# Side-chain replacements in a minibinder against a clostridial Glu/Leu/Phe/Val dehydrogenase

The starting design was a 91-residue minibinder that lay along an exposed strand of its target, a Glu/Leu/Phe/Val dehydrogenase from Clostridia. No binding measurements enter this account; every structure and outcome was predicted.

Target sequence: MNAMTEMSNYRHEKVLFVNNEKAGLKAIIAVHNTNLGPAIGGCRLFPYASYDDALFDVLRLSRGMSHKNAVAGLPHGGGKGVIIADPSQKTEAMFEAFAEAVNNLGGDYITAEDVNTTCDDAMVMLRKTKYLCGLPMNSGDPSPFTARGVWQGIRATAKVALGSDDLSGLTIAVQGLGKVGYDLCRLLHESGAKLIVANRSNKAIADKAAAEFGAKVVATEDIMAQECDIFSPNAMGAILNPNTIPNLKCKAVAGGANNQILDDASGLALKARGIFYAPDFVINGGGVINAAAEVDGPYNKDEVLVKVDNIYNTIENILAESKKTGEPEGVIATRYAESLIYG

Starting binder: HTLSLKFDPAEPDPFLDDLREELEEIVKEGGTIHEGAAAVVDFAIEMGGALLVERSQTPEAPKKTHYYFPLEQYGNMDVDNPKARIELTER

Folding the sequences together gives this model.
């Protein structure tokens, strides 16, 4: 089990391994940190080749959740669950057993949906555990909160990179027109920005953005090379890599997509181009801020919006420090998160 | 460096005896804490059930591995009353 060294290196508190043959459950739950409060992170289902591969992923993801929750100002640590299965193998017994494992952690871990787990799967888990959050019927649709956080982060990015948070007259290229990306276009349009948009599969939504917001529609393969002030990726990960970074014509990157930068070398390359980068796990925190309000007390939308709007200040401070020191924004954001967790 | 083992079964168990003997051999041969932890995890996966691994929180505390075997059936792991507690310490 080669990944066990990562548990020590990253200071994970607990790892729970489960092989429940009767329920057909093979799973790992990692609790990275509880210094700020109970760990929050989703349950991922994926056909990992081995427990070692699953352990490596869950250790990485749970640590990422600690950083995300800390910089969002949440009283929560980071955790993650992984189920080793193909999505076609899902059963109710599998999710009930996973929920029982969550209970065995005694409230140290609060689970949610993640890759290949759905609202229906979460409803099965709810039969067996109260340690769940992020259900749309409880805190509502998270997408508007994520979009508002990304919009605030774009305003802060513009302030540091361009000298003003006034978006009027700026050209902003938005990649991805899912629920978050489309609502972001509305907010940017209302702020006076000129929009360039691309969406891979739903042409009708791109045509709608053109009609409603005056957006220029381009092909998905062309969006990253558009001349613009700010590029906003809101779809897939790893789109900032050695093949794409040389072709960027933006002054800054600020979007809601997860895992936008392929690796550390790509982060250095982006910085070497003088392009500002709003760290993804900071700018896209609006959804988890809303979800956490389900478990932190009576849900209050106004209090949620105050925390979401504070993404502006967090992004501004990170980018201002990067401008001053020359360090990549992701490094500064990680160091900031760890200062909150460990003091 | 030196690897040491503390192995506290709740009740006699031939499968736990086999694991204890494997871990004692790793210690005797100068194995690493990661080799010991891997043996424990591989054993728990092969036998089925649940294993909780905890790490010490203080800078002075040695790295620890905690081993929990739940009561049989349907994942009713009793974290307060495990089938065994296993501690691996590397100095």
């Amino acid at each position: 089990m080669n990944a066990m060294t990562e548990m020590s290196n990253y200071r994970h508190e607990k790892v729970l391994f489960v092989n429940n043959e009767k329920a057909g459950l093979k799973a790992i739950i990692a609790v990275h940190n509880t210094n700020l409060g109970p760990a929050i992170g989703g349950c991922r289902l994926f056909p990992y080749a081995s427990y070692d591969d699953a352990l490596f992923d869950v250790l990485r993801l749970s640590r990422g959740m600690s950083h995300k929750n800390a910089v969002a100002g949440l009283p929560h640590g980071g955790g993650k669950g992984v189920i080793i299965a193909d999505p076609s193998q899902k059963t109710e017994a599998m999710f009930e057993a996973f929920a029982e494992a969550v209970n065995n952690l005694g409230g140290d871990y609060i689970t949610a949906e993640d890759v290949n787990t759905t609202c229906d799967d979460a409803m099965v888990m709810l039969r067996k555990t109260k340690y769940l959050c992020g259900l749309p019927m409880n805190s509502g649709d998270p997408s508007p909160f994520t979009a508002r956080g990304v919009w605030q982060g774009i305003r802060a990015t513009a302030k540091v990179a361009l000298g003003s948070d006034d978006l009027s007259g700026l050209t902003i290229a938005v990649q991805g027109l899912g629920k978050v990306g489309y609502d972001l276009c509305r907010l940017l349009h209302e702020s006076g920005a000129k929009l360039i948009v691309a969406n891979r599969s739903n042409k009708a939504i791109a045509d709608k953005a053109a009609a409603e917001f005056g957006a220029k529609v381009v092909a998905t393969e062309d969006i990253m090379a558009q001349e613009c002030d700010i590029f906003s990726p809101n779809a897939m990960g790893a789109i900032l890599n050695p093949n794409t970074i040389p072709n960027l014509k933006c002054k800054a990157v600020a979007g809601g997509a997860n895992n936008q930068i392929l690796d550390d070398a790509s982060g250095l390359a982006l910085k070497a181009r003088g392009i500002f980068y709003a760290p993804d796990f900071v700018i896209n925190g609006g959804g988890v801020i809303n979800a956490a309000a389900e478990v932190d007390g009576p849900y209050n939308k106004d209090e949620v919006l105050v925390k979401v709007d504070n993404i502006y200040n967090t992004i501004e401070n990170i980018l201002a420090e990067s401008k001053k020191t020359g360090e990549p924004e992701g490094v500064i954001a990680t160091r900031y998160a760890e200062s909150l967790i460990y003091g | 460096h030196t690897l040491s083992l503390k192995f506290d079964p709740a009740e006699p168990d031939p499968f736990l005896d086999d694991l204890r003997e494997e871990l004692e051999e790793i210690v005797k041969e100068g194995g690493t804490i990661h080799e010991g932890a891997a043996a424990v995890v591989d054993f728990a996966i092969e036998m089925g059930g649940a294993l909780l691994v905890e790490r010490s929180q203080t800078p002075e505390a040695p790295k620890k591995t905690h081993y929990y075997f739940p009561l049989e059936q349907y994942g009713n792991m009793d974290v307060d009353n495990p089938k065994a507690r296993i501690e691996l310490t590397e100095r």

The binder's second strand paired with the target through backbone hydrogen bonds from Leu51, Val53 and Arg55 to target Phe17, Val15 and Glu13. Its second helix rested against target Met1, Thr5, Phe17 and Tyr51, and a loop carrying Gly75 and Met77 reached target Asn104. Each round made replacements in the parent, the best binder up to that point.

## Round 1: G75D

G75D replaced a loop glycine whose backbone hydrogen-bonded to target Asn104. Scoring it suggested poorer binding. Asp75 lacked that bond and only grazed target Lys22, probably too little to compensate.

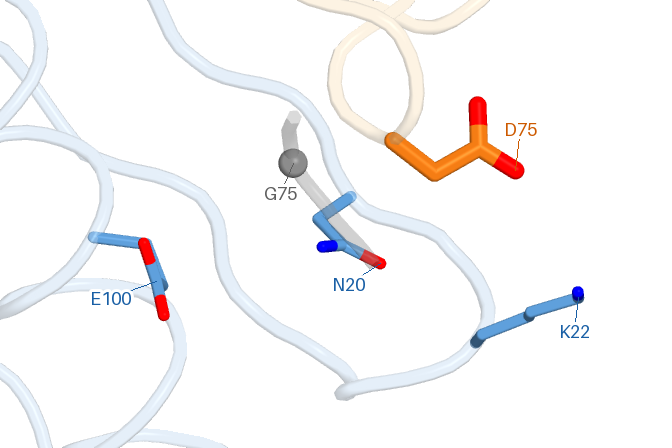
G75D beside target Asn20, Lys22 and Glu100, with the old side chain gray, the new one orange and target residues blue. The close-ups each come from a single predicted structure, whose polar contacts are dashed; the description keeps to bonds found in a majority of the models.

## Round 2: A50L

A50L enlarged a second-strand alanine that brushed target Leu16 and Phe17. Were the binder to take it on, the predicted result would be a large loss of binding. No reliable pose emerged, perhaps because leucine crowded the paired strands.

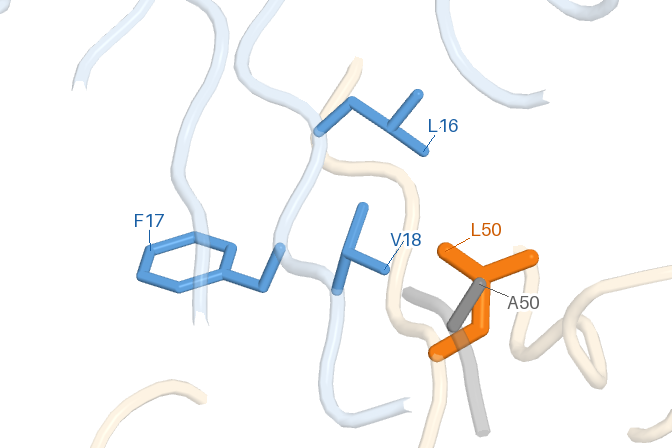
A50L with target Leu16, Phe17 and Val18.

## Round 3: G49A and E54I

G49A altered a glycine bonded backbone to backbone with target Asn19, and E54I a glutamate resting on target Lys14. For predicted binding, the pair was very harmful. The variant could not be placed with confidence. Lost glycine flexibility or lost charge pairing could each have been responsible.

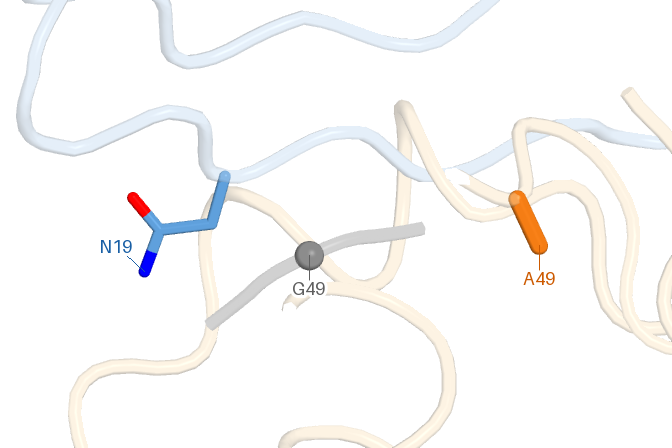
G49A near target Asn19, overlaid on the parent's pose.

## Round 4: L51F

L51F changed a strand leucine that met target Phe17 through both backbone and side chain. Evaluation suggested much poorer binding. The model found no dependable arrangement; the rigid ring may not have fitted where leucine did.

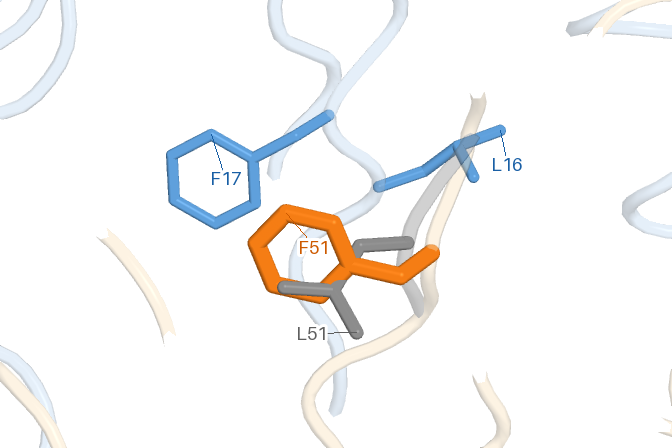
L51F with target Leu16 and Phe17.

## Round 5: M77W

M77W exchanged a loop methionine lying against target Leu16 and Asn104. Adopting it was expected to improve binding, and the variant became the parent. Trp77 kept both partners, and its broad ring probably covered them more fully. Binder Val41 also gained contact with target Met4, while binder Tyr74 touched target Asn19 and hydrogen-bonded to its backbone.

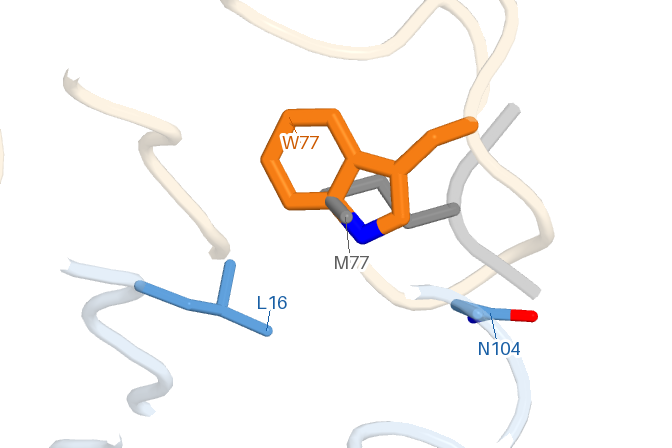
M77W with target Leu16 and Asn104.

## Round 6: P62L and W77M

P62L replaced a loop proline with no lasting target contact, and W77M removed the ring from target Leu16 and Asn104. For modelled binding, the combination was very damaging. It gave no trustworthy pose. Since the starting design had docked with Met77, losing proline's rigidity may have added to the cost of losing tryptophan.

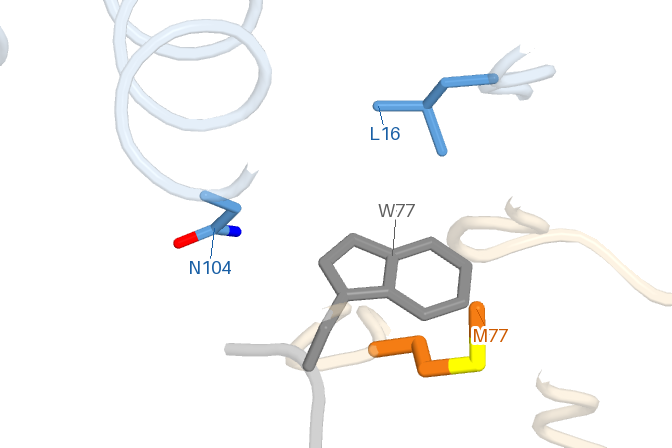
W77M near target Leu16 and Asn104, overlaid on the parent's pose.

## Round 7: G75D

G75D was applied to the Trp77 parent, where the glycine still bonded to target Asn104. Scoring pointed to far poorer binding. Asp75 formed a salt bridge with target Lys22, but binder Tyr74 left target Asn19 and binder Ala37 left target Met4. The new charge pair apparently did not repay the rearrangement.

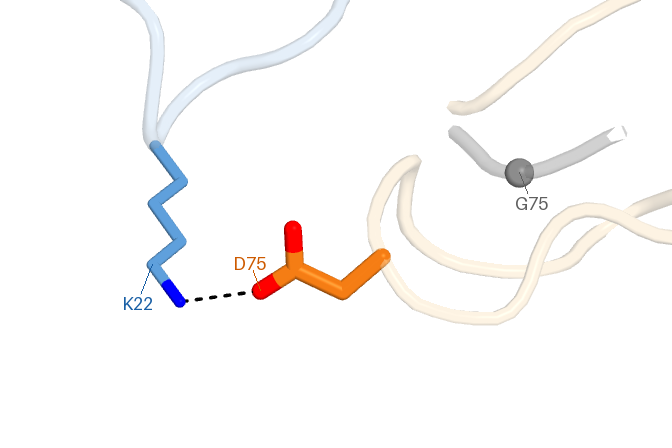
G75D near target Lys22, with the parent overlaid on the new pose.

## Round 8: A50L

A50L revisited the strand alanine, now in light contact with target Phe17. With this replacement, the binder would be expected to lose much of its binding. Leu50 skimmed target Val15 and Leu16 in a shifted pose. Backbone bonds to target Asn19 and Phe17 disappeared, as did binder Leu52's contact with target Leu16, suggesting that the added bulk pried the strands apart.

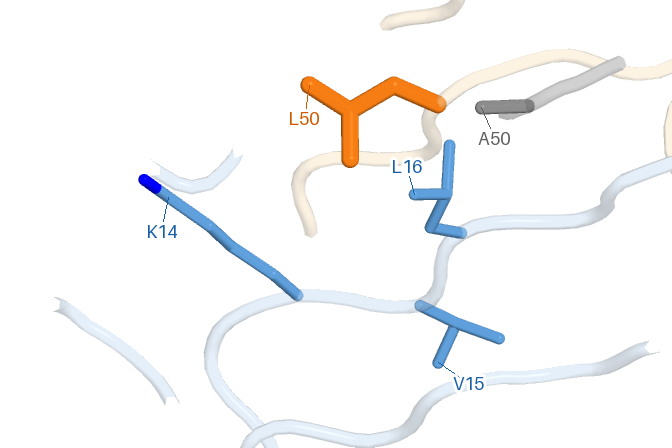
A50L near target Lys14, Val15 and Leu16, with the parent overlaid on the new pose.

## Round 9: G36A

G36A added a methyl group at a second-helix position without consistent target contact. Its computed effect on binding was very harmful. Ala36 also stayed clear of the target, so the contacts did not explain the result.

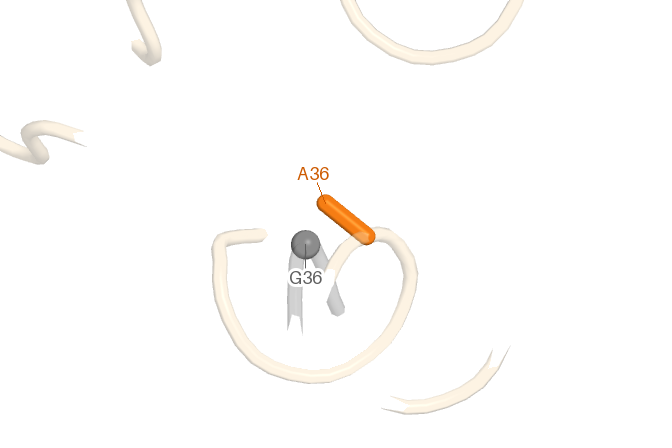
G36A, with no target residue near enough to draw.

## Round 10: D42E and G75D

D42E lengthened a helix aspartate hydrogen-bonded to the backbone of target Met1, while G75D replaced the glycine bonded to target Asn104. The calculation suggested much weaker binding. Neither new residue held a target contact. Glutamate may have been too long for the original bond, but G75D alone had already been costly.

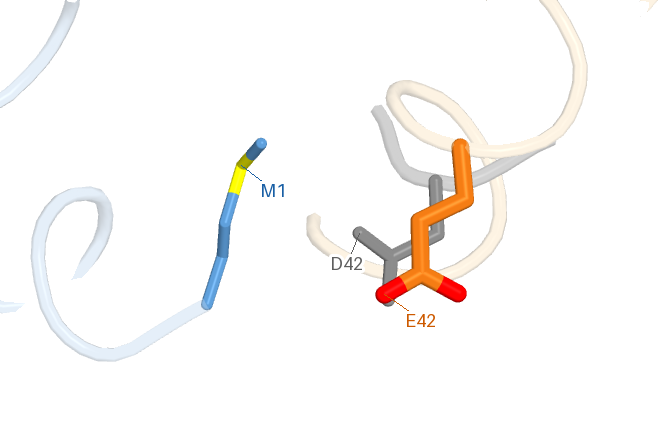
D42E with target Met1.

## Round 11: Q57E and W77M

Q57E changed a loop glutamine that lay on target Glu13 and bonded to the backbone of target His12. W77M changed the tryptophan on target Leu16 and Asn104. Taking on both was predicted to bring a large loss of binding. No convincing pose remained. Repulsion from target Glu13 plausibly compounded the loss of the ring.

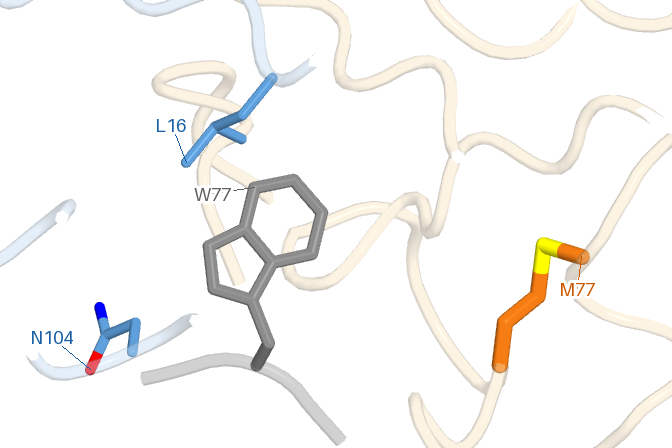
W77M beside target Leu16 and Asn104, superimposed on the parent's pose.

## Round 12: H34F

H34F replaced a helix histidine that lightly met target Thr5 and Ser8. For predicted binding, it was strongly detrimental. The binder's placement became uncertain, possibly because phenylalanine offered no hydrogen-bonding partner to these hydroxyl-bearing neighbours.

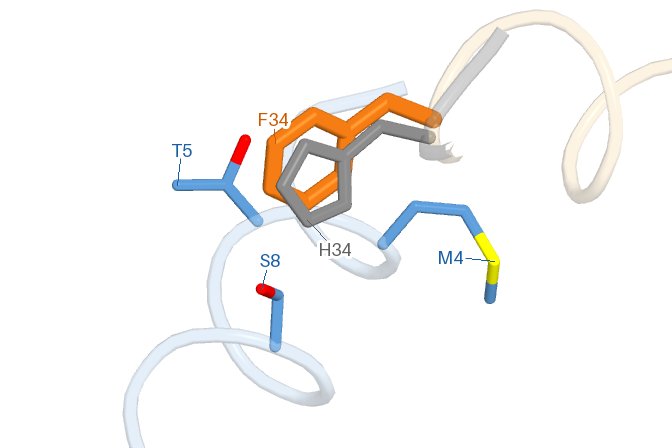
H34F with target Met4, Thr5 and Ser8.

## Round 13: A50R

A50R put a long, charged side chain where alanine grazed target Phe17. Scoring indicated much poorer binding. There was no reliable pose, and the similar results with leucine suggested that size was the shared problem.

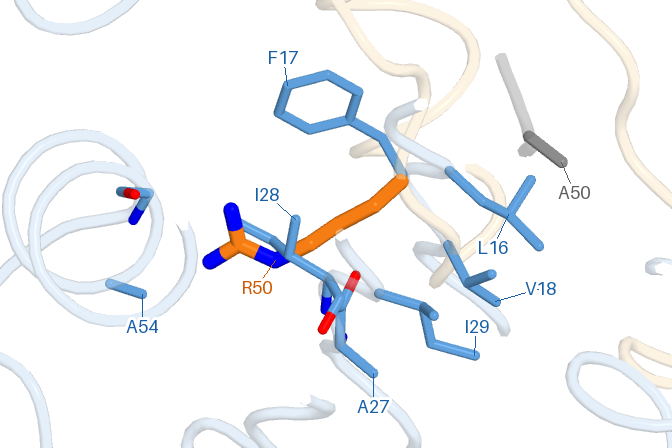
A50R overlaid on the parent's pose, with target Leu16, Phe17, Val18, Ala27, Ile28, Ile29, Ala54 and Leu55.

## Round 14: K64M and G75D

K64M replaced a third-strand lysine with no persistent target contact, and G75D the glycine bonded to target Asn104. Were the binder to carry both, the expected result would be a large improvement in binding. This variant became the parent.

Met64 settled against target Met7, while Asp75 only brushed target Glu100 and Asn104. Binder His34 gained contact with target Met4 and a hydrogen bond to target Ser8, and binder Leu52 reached target Lys14. The binder's Ala37 and Tyr74 lost the same contacts as in round 7, so those losses alone could not explain that earlier outcome. The two variants differed only by K64M, which pointed to Met64 as the source of the gain, probably through extending the hydrophobic interface.

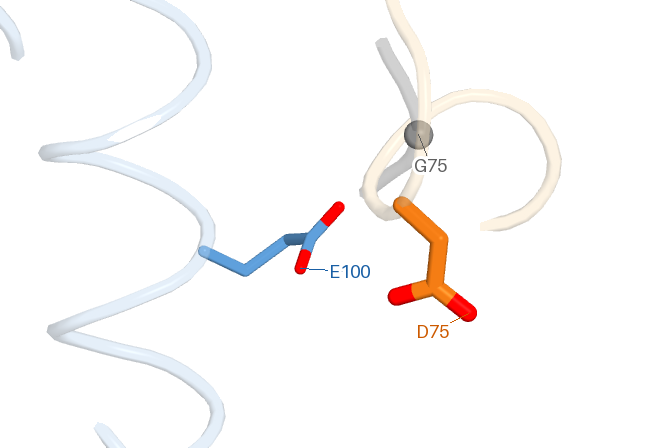
G75D with target Glu100.

## Round 15: L52Y

L52Y exchanged a strand leucine resting on target Lys14 and Leu16. For predicted binding, it was essentially inconsequential, and the parent was kept. Tyr52 retained both contacts, reached target Leu105 and hydrogen-bonded to target Lys14. Binder Glu54 lost its salt bridge to that lysine, so the changes may have cancelled.

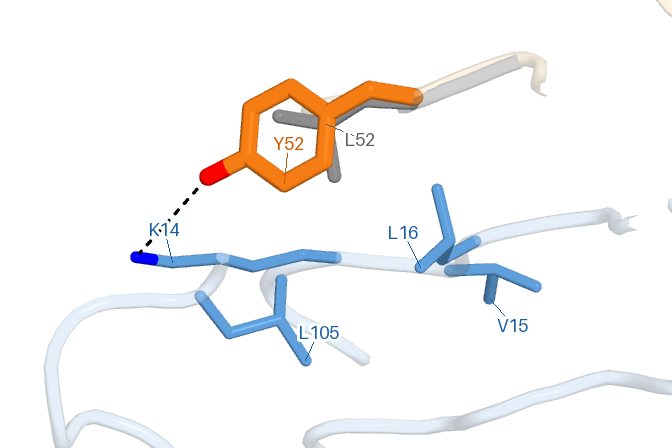
L52Y with target Lys14, Val15, Leu16 and Leu105.

## Round 16: G49L and W77Y

G49L altered the glycine paired with target Asn19, and W77Y the tryptophan covering target Leu16, Ala101 and Asn104. Scoring the pair suggested far weaker binding. No dependable pose was found. As in round 3, the loop may have needed glycine, though the smaller ring could also have contributed.

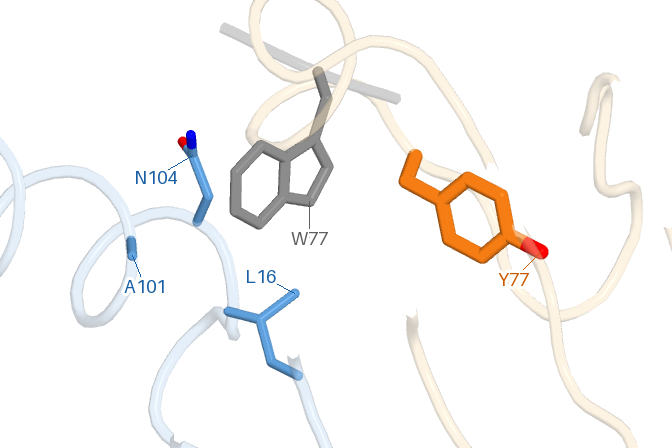
W77Y near target Leu16, Ala101 and Asn104, overlaid on the parent's pose.

## The final design

The best design came from round 14 and carried K64M, G75D and M77W. It had a confidently modelled interface and was predicted to bind far better than the start.

Final binder: HTLSLKFDPAEPDPFLDDLREELEEIVKEGGTIHEGAAAVVDFAIEMGGALLVERSQTPEAPKMTHYYFPLEQYDNWDVDNPKARIELTER

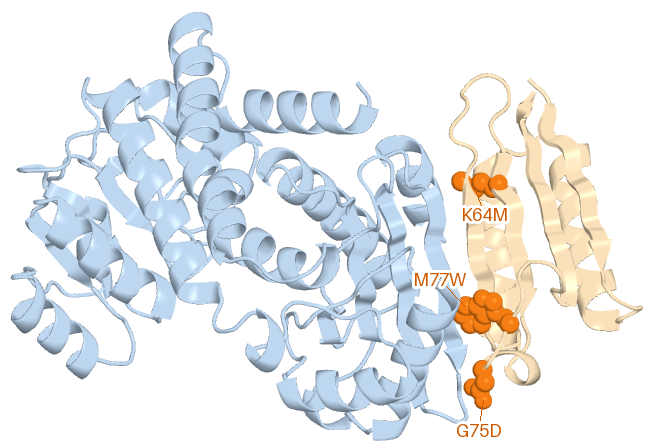
The final complex, with the target pale blue, the binder pale orange and side chains that differ from the start as orange spheres.

## What the target wants from a binder

The predictions favored intact backbone pairing from binder Gly49, Leu51, Val53 and Arg55 to the target stretch between Glu13 and Asn19. They preferred a small residue at binder position 50 and leucine over phenylalanine at 51, while 52 accepted leucine or tyrosine. Around that strand, they favored hydrophobic cover from Met64 on target Met7 and from Trp77 on target Leu16, Ala101 and Asn104, together with the polar ring of His34 beside target Ser8.

They argued against bulk at binder position 50, phenylalanine at 34 and alanine at 36. Asp75 was unfavorable except alongside Met64, even when it formed a salt bridge. Replacements of binder Asp42, Gly49, Glu54, Gln57 and Pro62 fared poorly but were tried only in pairs, so the case for keeping each was less certain.